The target was Immunity protein 22 of a polymorphic toxin system, from an unclassified Streptomyces.

Target sequence: MGYYPSAWLAYGVQIPDTSSDQLEDALGTLDGQRGDQADHVGYLHAGRYDDEDSYLVTQATEAEIGSSVVVAPNRATAEQYADWDHNLAAAARALGMTDPIEPSWLLIAHVA

Starting antibody Fv, with each chain numbered sequentially: VH: QVQLQESGPGLVKPSETLSLTCTVSGFSISINSWHWVRQAPGKGLEWLGVILAGGNTRYNTPFTSRLTISVDTSKNQFSLKLSSVTAADTAVYYCARDYLRYFDHWGQGTLVTVSS VL: EIVLTQSPDFQSVTPKEKVTITCRASQSVKHYLHWYQQKPDQSPKLLIKHVKSLASGIPSRFSGSGSGTDFTLTINSLEAEDAATYYCQQGNIRPFTFGQGTKLEIK

Predicted structure:
């Protein structure tokens, strides 16, 4: 019935449309992910109702309409970025992506 | 590593307000979503509600009139207040961190008994 | 709200047996179906996230499967330490909900 607008803030990359089965299979093969669980790679399907995009993400945070989330990009250390980049690259390779990825902080608009 | 610790009174009188605090260490509370879950003795897990990173809250339907979840970012804490308690509110209360819609970290839980 | 129904409620099992626990959702939860293990007097512990992905440190004898509304947790070759109560949880739609739990005991 209702549509609930929200946003995700995450460090990651948009990827080609990929089913959750494919994502779970690929991510399940990963070994040696660095950092704690929030640094490990997950995925999001987000966007318009019935027309969602696929993303590989770390450090994902959800915010709803009518609120703000404080972002502090200078809080992350060079070592954290290196770990996130490593983790994301491994996930992309597990999905069979051949092009280099360029992760960044993403603000992803979502309607559920 | 991320750690969550519940604190608050273990005994609350009927009709009063149950008040708990979850202290988060090793991670900024302003980034993720934070939940309260409870478990009555011998029973299953019951989701109470969430405070999202932006401060919005969602409460389970039976609790919408009695439950308040709030955050204190300066202390890296979030809190639960449940008003007008009865013996049915006796439970172990857990705080938990949400990541990608699952609970990756839980507090150790604190028993709250509602008794005269 | 989405109701999760687990089966069985209780099972007494012998070590090294295969154990299967099911979780049925009243409507689709997509891939937002997760499993937790809870031992007596302890907090729940994440076991499996997003249907089939093992949480860090979880032994490979645990596996998950399913989609949409029907999900299964499997323990291949049960060990004594696996005696616990198991819960499924859906994260697709708020309010999040848990199954009623499945208690496994050692014969």
């Amino acid at each position: 019935m209702g549509y609930y607008p929200s946003a995700w803030l995450a460090y990651g990359v948009q990827i080609p449309d990929t089913s959750s089965d494919q994502l779970e299979d690929a991510l399940g093969t990963l070994d040696g992910q660095r950092g704690d669980q929030a640094d490990h790679v997950g995925y999001l399907h987000a966007g318009r109702y019935d027309d969602e995009d696929s993303y590989l993400v770390t450090q994902a945070t959800e915010a709803e309409i009518g609120s703000s989330v404080v972002v502090a990009p200078n809080r992350a250390t060079a070592e954290q970025y290196a770990d996130w980049d490593h983790n994301l690259a491994a996930a992309a390779r597990a999905l069979g992506m051949t092009d280099p990825i360029e992760p960044s902080w993403l603000l992803i608009a979502h309607v559920a | 590593q991320v750690q969550l610790q519940e604190s608050g009174p273990g005994l609350v009188k009927p009709s009063e307000t149950l008040s708990l605090t979850c202290t988060v260490s090793g991670f900024s509370i302003s980034i993720n979503s934070w939940h309260w879950v409870r478990q009555a003795p011998g029973k299953g897990l019951e989701w109470l509600g969430v405070i999202l990173a932006g401060g919005n809250t969602r409460y389970n339907t039976p609790f919408t009139s009695r439950l308040t979840i709030s955050v204190d970012t300066s202390k890296n804490q979030f809190s639960l207040k449940l008003s007008s308690v009865t013996a049915a509110d006796t439970a172990v209360y857990y705080c938990a961190r949400d990541y990608l819609r699952y609970f990756d970290h839980w507090g150790q839980g604190t028993l709250v008994t509602v008794s005269s | 709200e989405i109701v999760l129904t687990q089966s069985p409620d209780f099972q007494s099992v012998t070590p090294k047996e295969k154990v299967t626990i099911t979780c049925r959702a009243s409507q689709s939860v997509k891939h937002y179906l997760h499993w937790y293990q809870q031992k007596p007097d302890q907090s729940p512990k994440l076991l499996i996230k997003h249907v089939k992905s093992l949480a860090s440190g979880i032994p490979s004898r645990f596996s998950g499967s399913g989609s949409g509304t029907d999900f299964t947790l499997t323990i291949n070759s049960l060990e004594a330490e696996d005696a616990a109560t198991y819960y499924c949880q859906q994260g697709n739609i708020r309010p999040f909900t848990f199954g009623q739990g499945t208690k496994l005991e050692i014969k």

All structures here were predicted, and every verdict on binding came from scoring their interfaces, with nothing measured.

The first variant combined heavy Ile31Leu in CDR-H1 with light Lys52Arg in CDR-L2, and predicted affinity rose. Heavy 31 bonded to target Thr61 through its backbone with either side chain. Light Arg52 kept the lysine's salt bridge to target Asp25 and traded contact with Glu24 for a hydrogen bond to the Asp21 backbone. Arginine's several hydrogen-bond donors may have suited this acidic helix, although neither change was tested alone. Both were carried forward in the new parent.

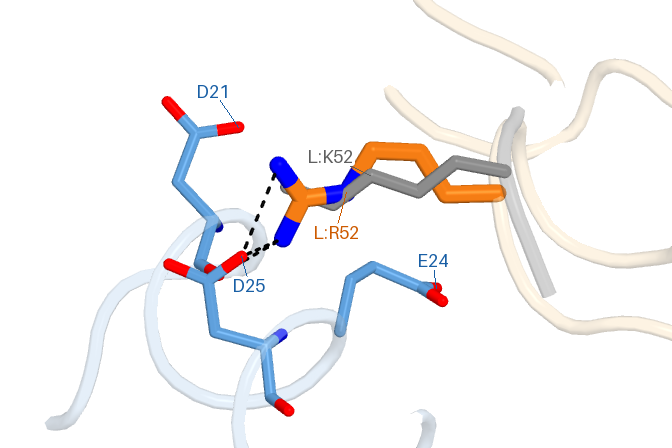
Light Lys52Arg beside target Asp21, Glu24 and Asp25, with the old side chain gray, the new one orange and the target's residues blue. Each close-up shows one of several predicted models, with close polar atoms joined by dashes; only those that persist from model to model count as bonds in the text.

Heavy Leu52Tyr in CDR-H2, paired with heavy Leu100Thr in CDR-H3, was far inferior by the score. The tyrosine added contact with target Glu62 and a hydrogen bond to Glu64. However, heavy Leu100 had rested against target Trp8, Gly42 and Leu44, and threonine reached only Leu44. The pose shifted, and hydrogen bonds to target Thr61 and Ile65 disappeared. A short, polar side chain probably covered that hydrophobic patch poorly.

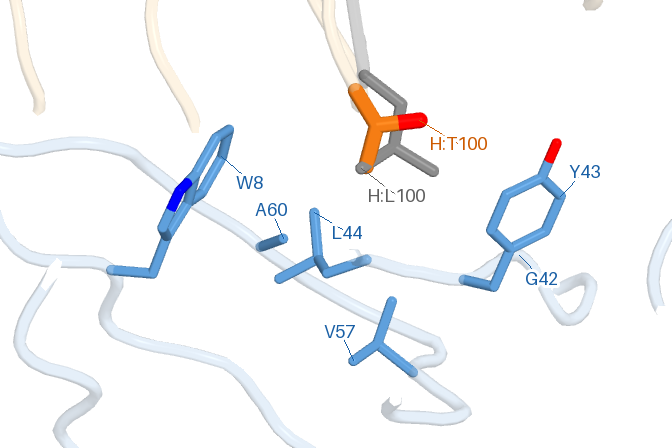
Heavy Leu100Thr among target Trp8, Gly42, Leu44 and Val57.

With heavy Gly54Asp in CDR-H2, heavy Tyr99Thr in CDR-H3 and light His31Ser in CDR-L1, predicted affinity fell steeply. In the parent, heavy Tyr99 lay against target Ala38, Gln59 and Ala60, light His31 met target Ser20 and Tyr43, and the glycine grazed target Ser67 to Val69. The variant could not be placed reliably, so the loss of two rings was only a plausible explanation.

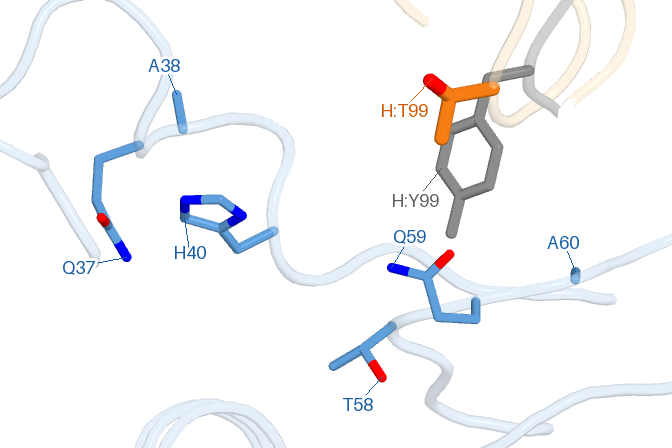
Heavy Tyr99Thr with target Ala38, Gln59 and Ala60.

Heavy Asn56Lys in CDR-H2 and light Arg94His in CDR-L3 were together predicted to be severely damaging. The asparagine had bonded to the backbone of target Ile65, and the arginine had formed salt bridges with target Glu62 and Glu64. No dependable pose emerged, but a shorter, mostly neutral histidine would be expected to serve those carboxylates less well.

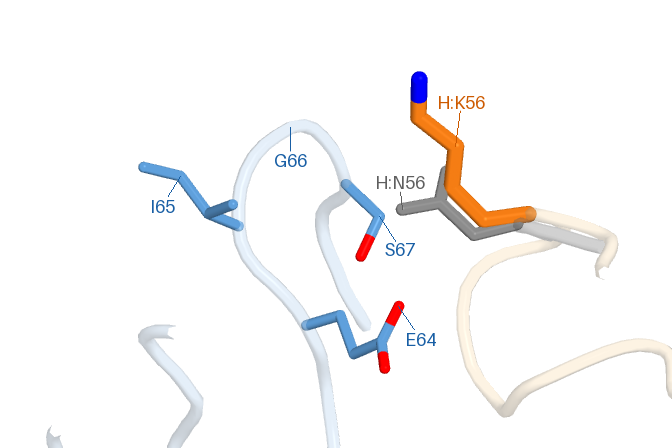
Heavy Asn56Lys, laid onto the parent's pose, near target Glu64, Ile65 and Ser67.

A variant carrying heavy Gly54Asn and light His31Met was much inferior to the parent by the score. It added a side chain beside target Ser67 to Val69 and removed the ring that had met target Ser20 and Tyr43. Its binding mode was too uncertain to show which change mattered.

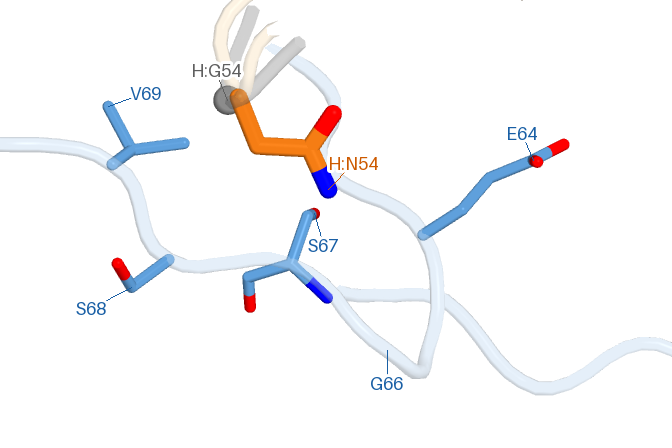
Heavy Gly54Asn, superimposed on the parent's pose, beside target Ser67, Ser68 and Val69.

Next came heavy Leu31Asp with heavy Gly54Tyr, and predicted affinity fell sharply. The aspartate formed a salt bridge with target Arg75, while the tyrosine spread over target Glu62 to Glu64, Ser67 and Val69 and bonded to the Glu64 backbone. Meanwhile the hydrogen bonds to target Thr61 and Ile65 were lost. Accommodating the new contacts may have pulled the heavy loops away from more useful ones.

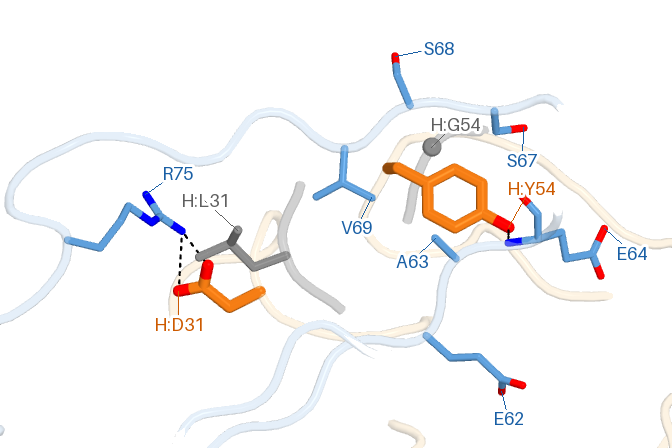
Heavy Gly54Tyr and Leu31Asp with target Glu62, Glu64, Val69 and Arg75.

Three heavy changes, Ala53Val in CDR-H2 with Arg101Thr and Asp104Ser in CDR-H3, were predicted to be highly damaging. The original residues had, respectively, touched target Val69, paired with Glu62 and leaned on Gln37. Removing the arginine's charge was a reasonable suspect, but the model offered no trustworthy pose in which to check it.

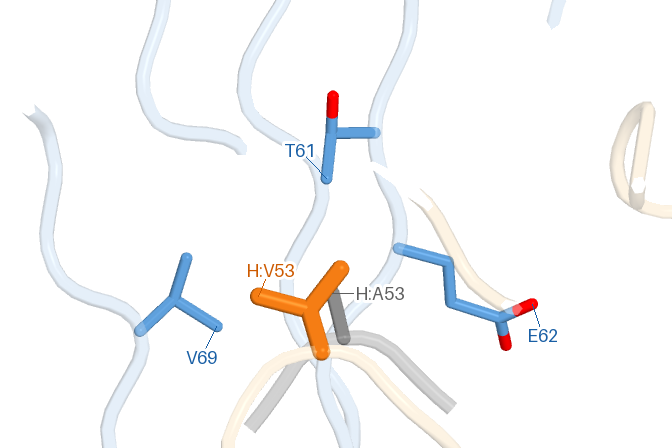
Heavy Ala53Val, overlaid on the parent's pose, near target Thr61, Glu62 and Val69.

Heavy Leu31Asn alone was predicted to be tolerated, with no real gain, and the parent was kept. The hydrogen bond to target Thr61 persisted. Because it came from the antibody's backbone, a polar side chain of similar size could apparently stand in for leucine.

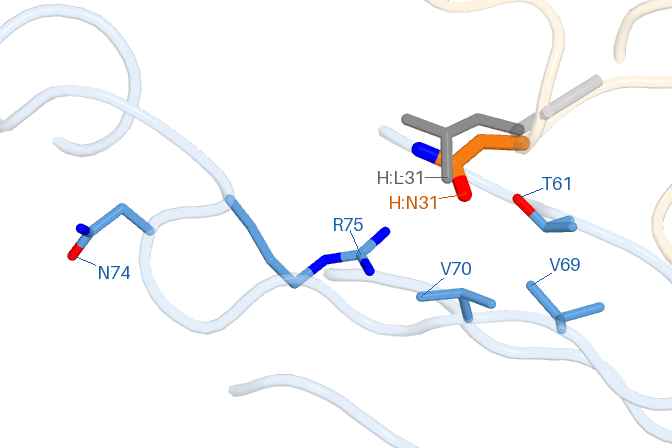
Heavy Leu31Asn with target Thr61, Val69 and Arg75.

The single change heavy Leu52Phe was superior by the score and entered the parent. Leucine had contacted only target Glu64, whereas the ring covered Glu62 as well, and heavy Asn56 also settled against target Glu64. A broad, flat face probably fitted the glutamates' aliphatic stems, enough to offset heavy Asp98 coming close to the like-charged target Glu62. This also suggested that an aromatic ring here was not in itself the trouble in the earlier Leu52Tyr and Leu100Thr pair.

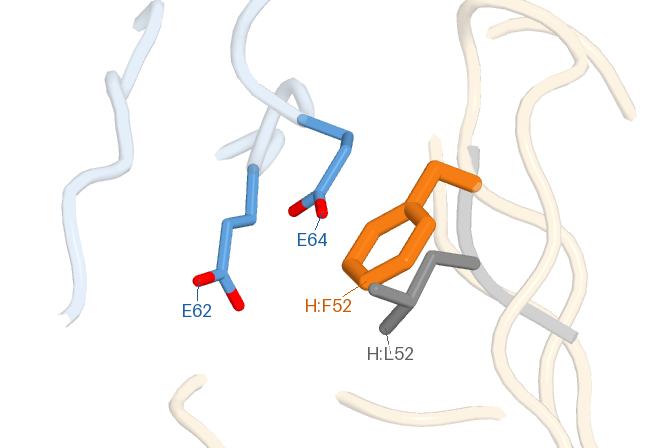
Heavy Leu52Phe beside target Glu62 and Glu64.

Heavy Phe27Tyr in CDR-H1 left predicted affinity about level and was not adopted. Phenylalanine had only brushed target Gln59, while tyrosine hydrogen-bonded to it and contacted target Ala38. The new bond may have merely repaid the cost of taking the hydroxyl out of water.

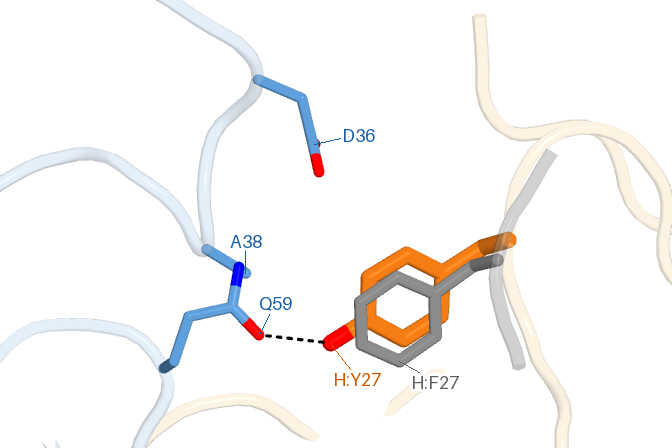
Heavy Phe27Tyr with target Asp36, Ala38 and Gln59.

Heavy Gly54Gln, together with light Lys30Tyr and His31Asn in CDR-L1, was predicted to be tolerated but did not displace the parent. Glutamine, like glycine, hardly engaged the target. Light 30 exchanged a salt bridge with target Glu52 for contact with Met1, and light Asn31 hydrogen-bonded to target Ser20 and Tyr43. Gains and losses may have cancelled, and evidently neither heavy Gly54 nor light His31 was indispensable.

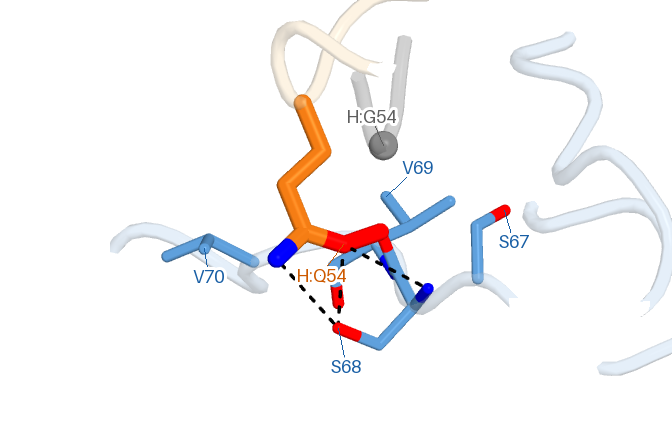
Heavy Gly54Gln alongside target Ser67, Ser68, Val69 and Val70.

Heavy Phe27Tyr returned with heavy Asp104Met and the light framework change Lys49Arg, and the combination was predicted to be advantageous. The tyrosine now bonded to target Asp39 as well as Gln59, and methionine kept the contact with target Gln37. Light Arg49 bonded to target His40, where lysine had only skimmed Gln37. Nearby, heavy Arg97 took over target Ala38 from heavy Tyr99, which bonded to the target's His40 backbone.

Since the tyrosine alone had been neutral, the gain presumably needed at least one of its companions. Removing a negative charge near the target loop bearing Asp36 and Asp39 was one possible reason. All three changes passed into the parent.

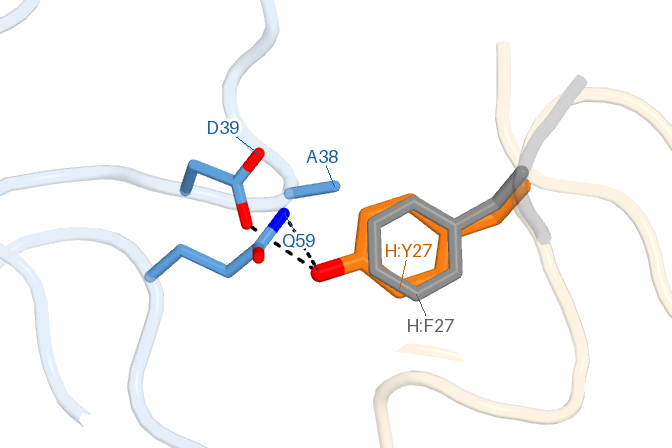
Heavy Phe27Tyr with target Ala38, Asp39 and Gln59.

When heavy Tyr99Val was combined with light His31Asn, predicted affinity fell a long way. The tyrosine had lain across target His40, Thr58 and Ala60, bonding to the backbones of the first two, and valine held no lasting contact. The asparagine replaced histidine's packing with a hydrogen bond to target Tyr43. As that change had been tolerated in other company, the missing tyrosine was the likelier cause.

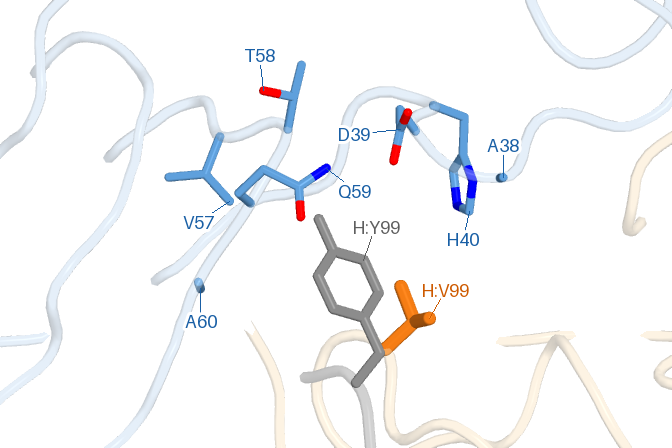
Heavy Tyr99Val among target His40, Thr58 and Ala60.

On its own, heavy Arg101Val was inferior by the score. The salt bridge to target Glu62 vanished, valine scarcely reached target Trp8, and neighbouring heavy Leu100 lost its contact with that tryptophan. The arginine seemed both to answer the glutamate's charge and to help position CDR-H3.

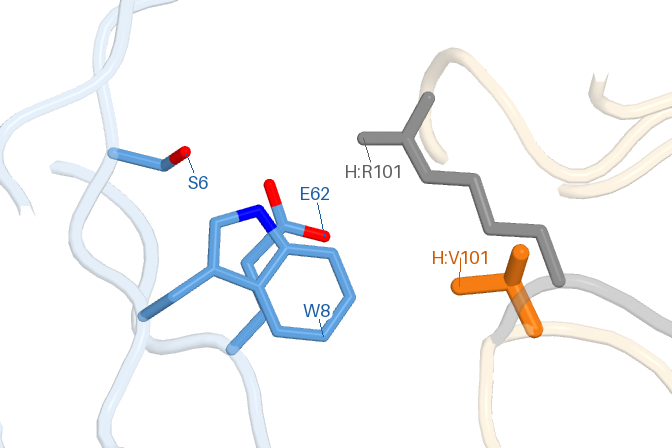
Heavy Arg101Val near target Ser6, Trp8 and Glu62.

The heavy changes Arg58His in CDR-H2, Leu100Ile and Arg101Tyr were jointly predicted to be damaging. Histidine lost the salt bridge to target Glu64. Isoleucine touched only target Ala60, where leucine had reached Trp8, Gly42, Leu44 and Val57. Tyrosine contacted target Trp8 and hydrogen-bonded to Glu62, but supplied no charge. Two lost salt bridges and a differently branched side chain could each have contributed.

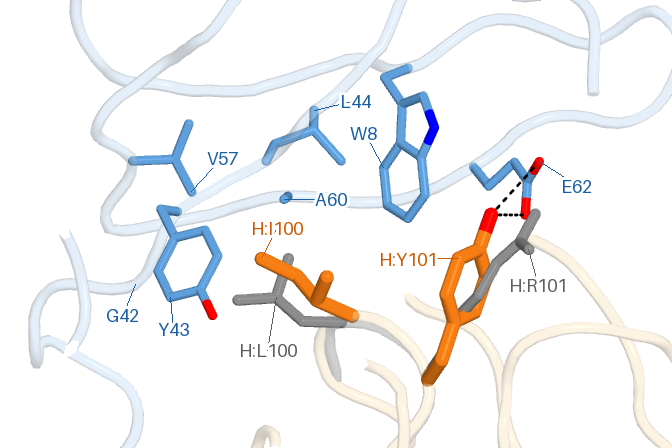
Heavy Leu100Ile and Arg101Tyr with target Trp8, Leu44, Ala60 and Glu62.

Light Arg94Lys, tried singly, was far inferior by the score. Lysine retained the salt bridge to target Glu62, so the local contacts did not explain the size of the drop. Elsewhere, heavy Arg97 lost its bond to target Ala38, heavy Tyr99 left target Ala60, and the heavy N-terminus reached target Asp36. Arginine's geometry may have helped set the orientation of the whole Fv.

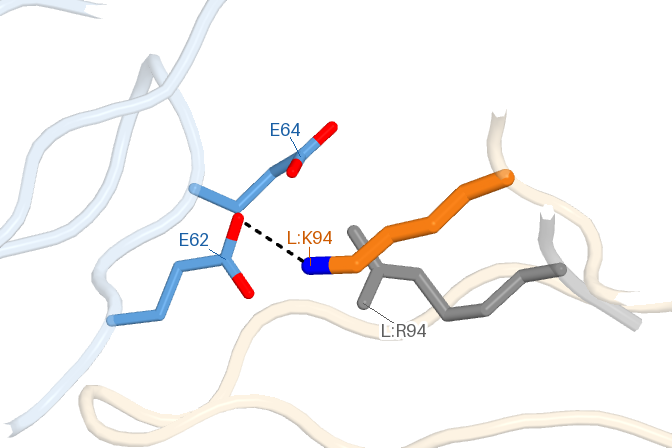
Light Arg94Lys beside target Glu62 and Glu64.

For heavy Tyr99Glu with light Ser56Phe in CDR-L2 and light Arg94Ile, predicted affinity fell markedly. Phenylalanine engaged target Gln37 and His40, where serine had made only glancing contact with Gln37. However, glutamate lost the tyrosine's packing and backbone bonds, and isoleucine gave up the salt bridge to target Glu62. Those losses probably outweighed the added surface.

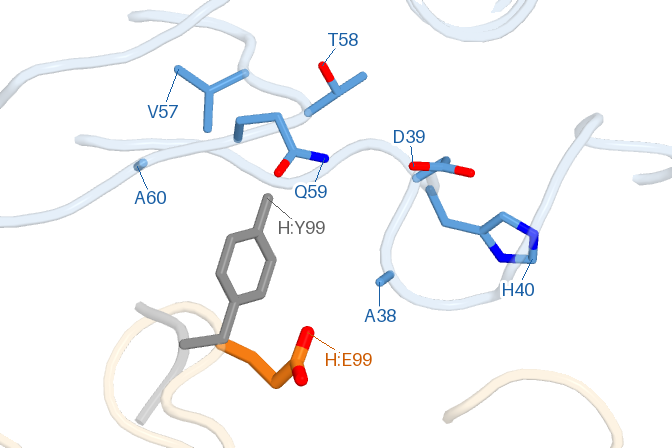
Heavy Tyr99Glu with target Ala38, His40, Thr58 and Ala60.

Heavy Gly54Arg and Arg58Lys, combined with light Arg49Tyr, were predicted to be strongly damaging. The new arginine reached target Ser68 and Val70, and lysine preserved the salt bridge to target Glu64. Light Tyr49 lost the hydrogen bond to target His40, and heavy Tyr27 lost its bond to target Gln59. A looser hold there was a possible cause, but the three changes could not be separated.

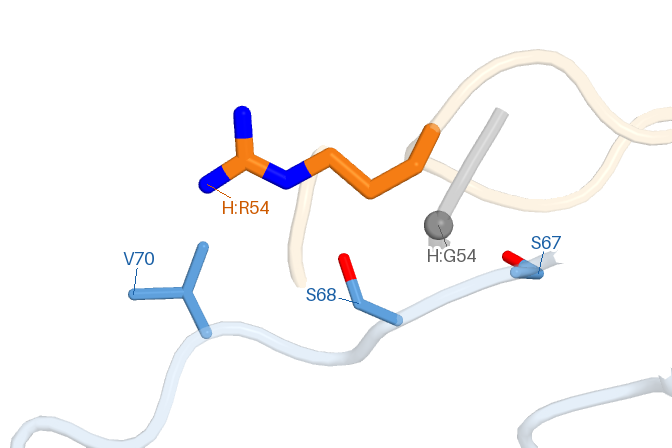
Heavy Gly54Arg near target Ser67, Ser68 and Val70.

The best design therefore carried heavy Phe27Tyr, Ile31Leu, Leu52Phe and Asp104Met, with light Lys49Arg and Lys52Arg. It was far superior to the start by the score, and its interface was predicted with moderate confidence.

Final sequence: VH: QVQLQESGPGLVKPSETLSLTCTVSGYSISLNSWHWVRQAPGKGLEWLGVIFAGGNTRYNTPFTSRLTISVDTSKNQFSLKLSSVTAADTAVYYCARDYLRYFMHWGQGTLVTVSS VL: EIVLTQSPDFQSVTPKEKVTITCRASQSVKHYLHWYQQKPDQSPKLLIRHVRSLASGIPSRFSGSGSGTDFTLTINSLEAEDAATYYCQQGNIRPFTFGQGTKLEIK

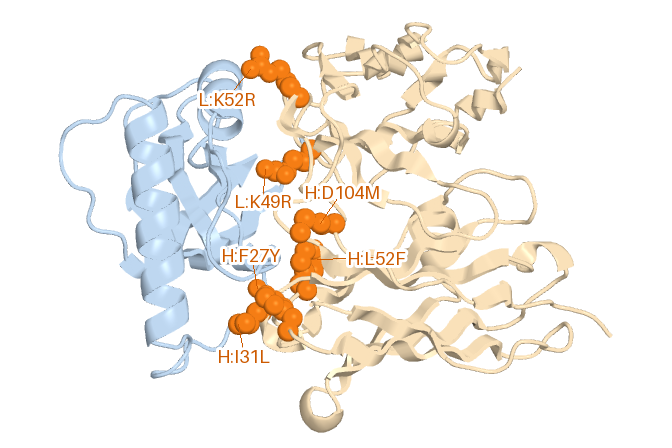
The whole final complex, with the target pale blue, the binder pale orange and side chains that differ from the start shown as orange spheres.

Overall, the predictions favored a binder that met this target's acidic residues with positive charge: heavy Arg101 and light Arg94 at target Glu62, heavy Arg58 at target Glu64, and light Arg52 at target Asp25. At light 94, even lysine was a poor substitute. In CDR-H3 they appeared to favor a long aromatic hydrogen-bond donor at heavy 99 and leucine at heavy 100 for the target's Trp8 and Leu44 patch, although both were only changed in combination. Phenylalanine was preferred to leucine at heavy 52, and heavy Tyr27, heavy Met104 and light Arg49 were favored as a set around target Gln37 to His40.

The predictions argued against shrinking heavy 99 or 100, removing the arginines at target Glu62, or gaining contacts at the expense of the hydrogen bonds to target Thr61 and Ile65. Heavy 31 accepted neutral side chains of similar size, while no variant that replaced heavy Gly54 raised predicted affinity.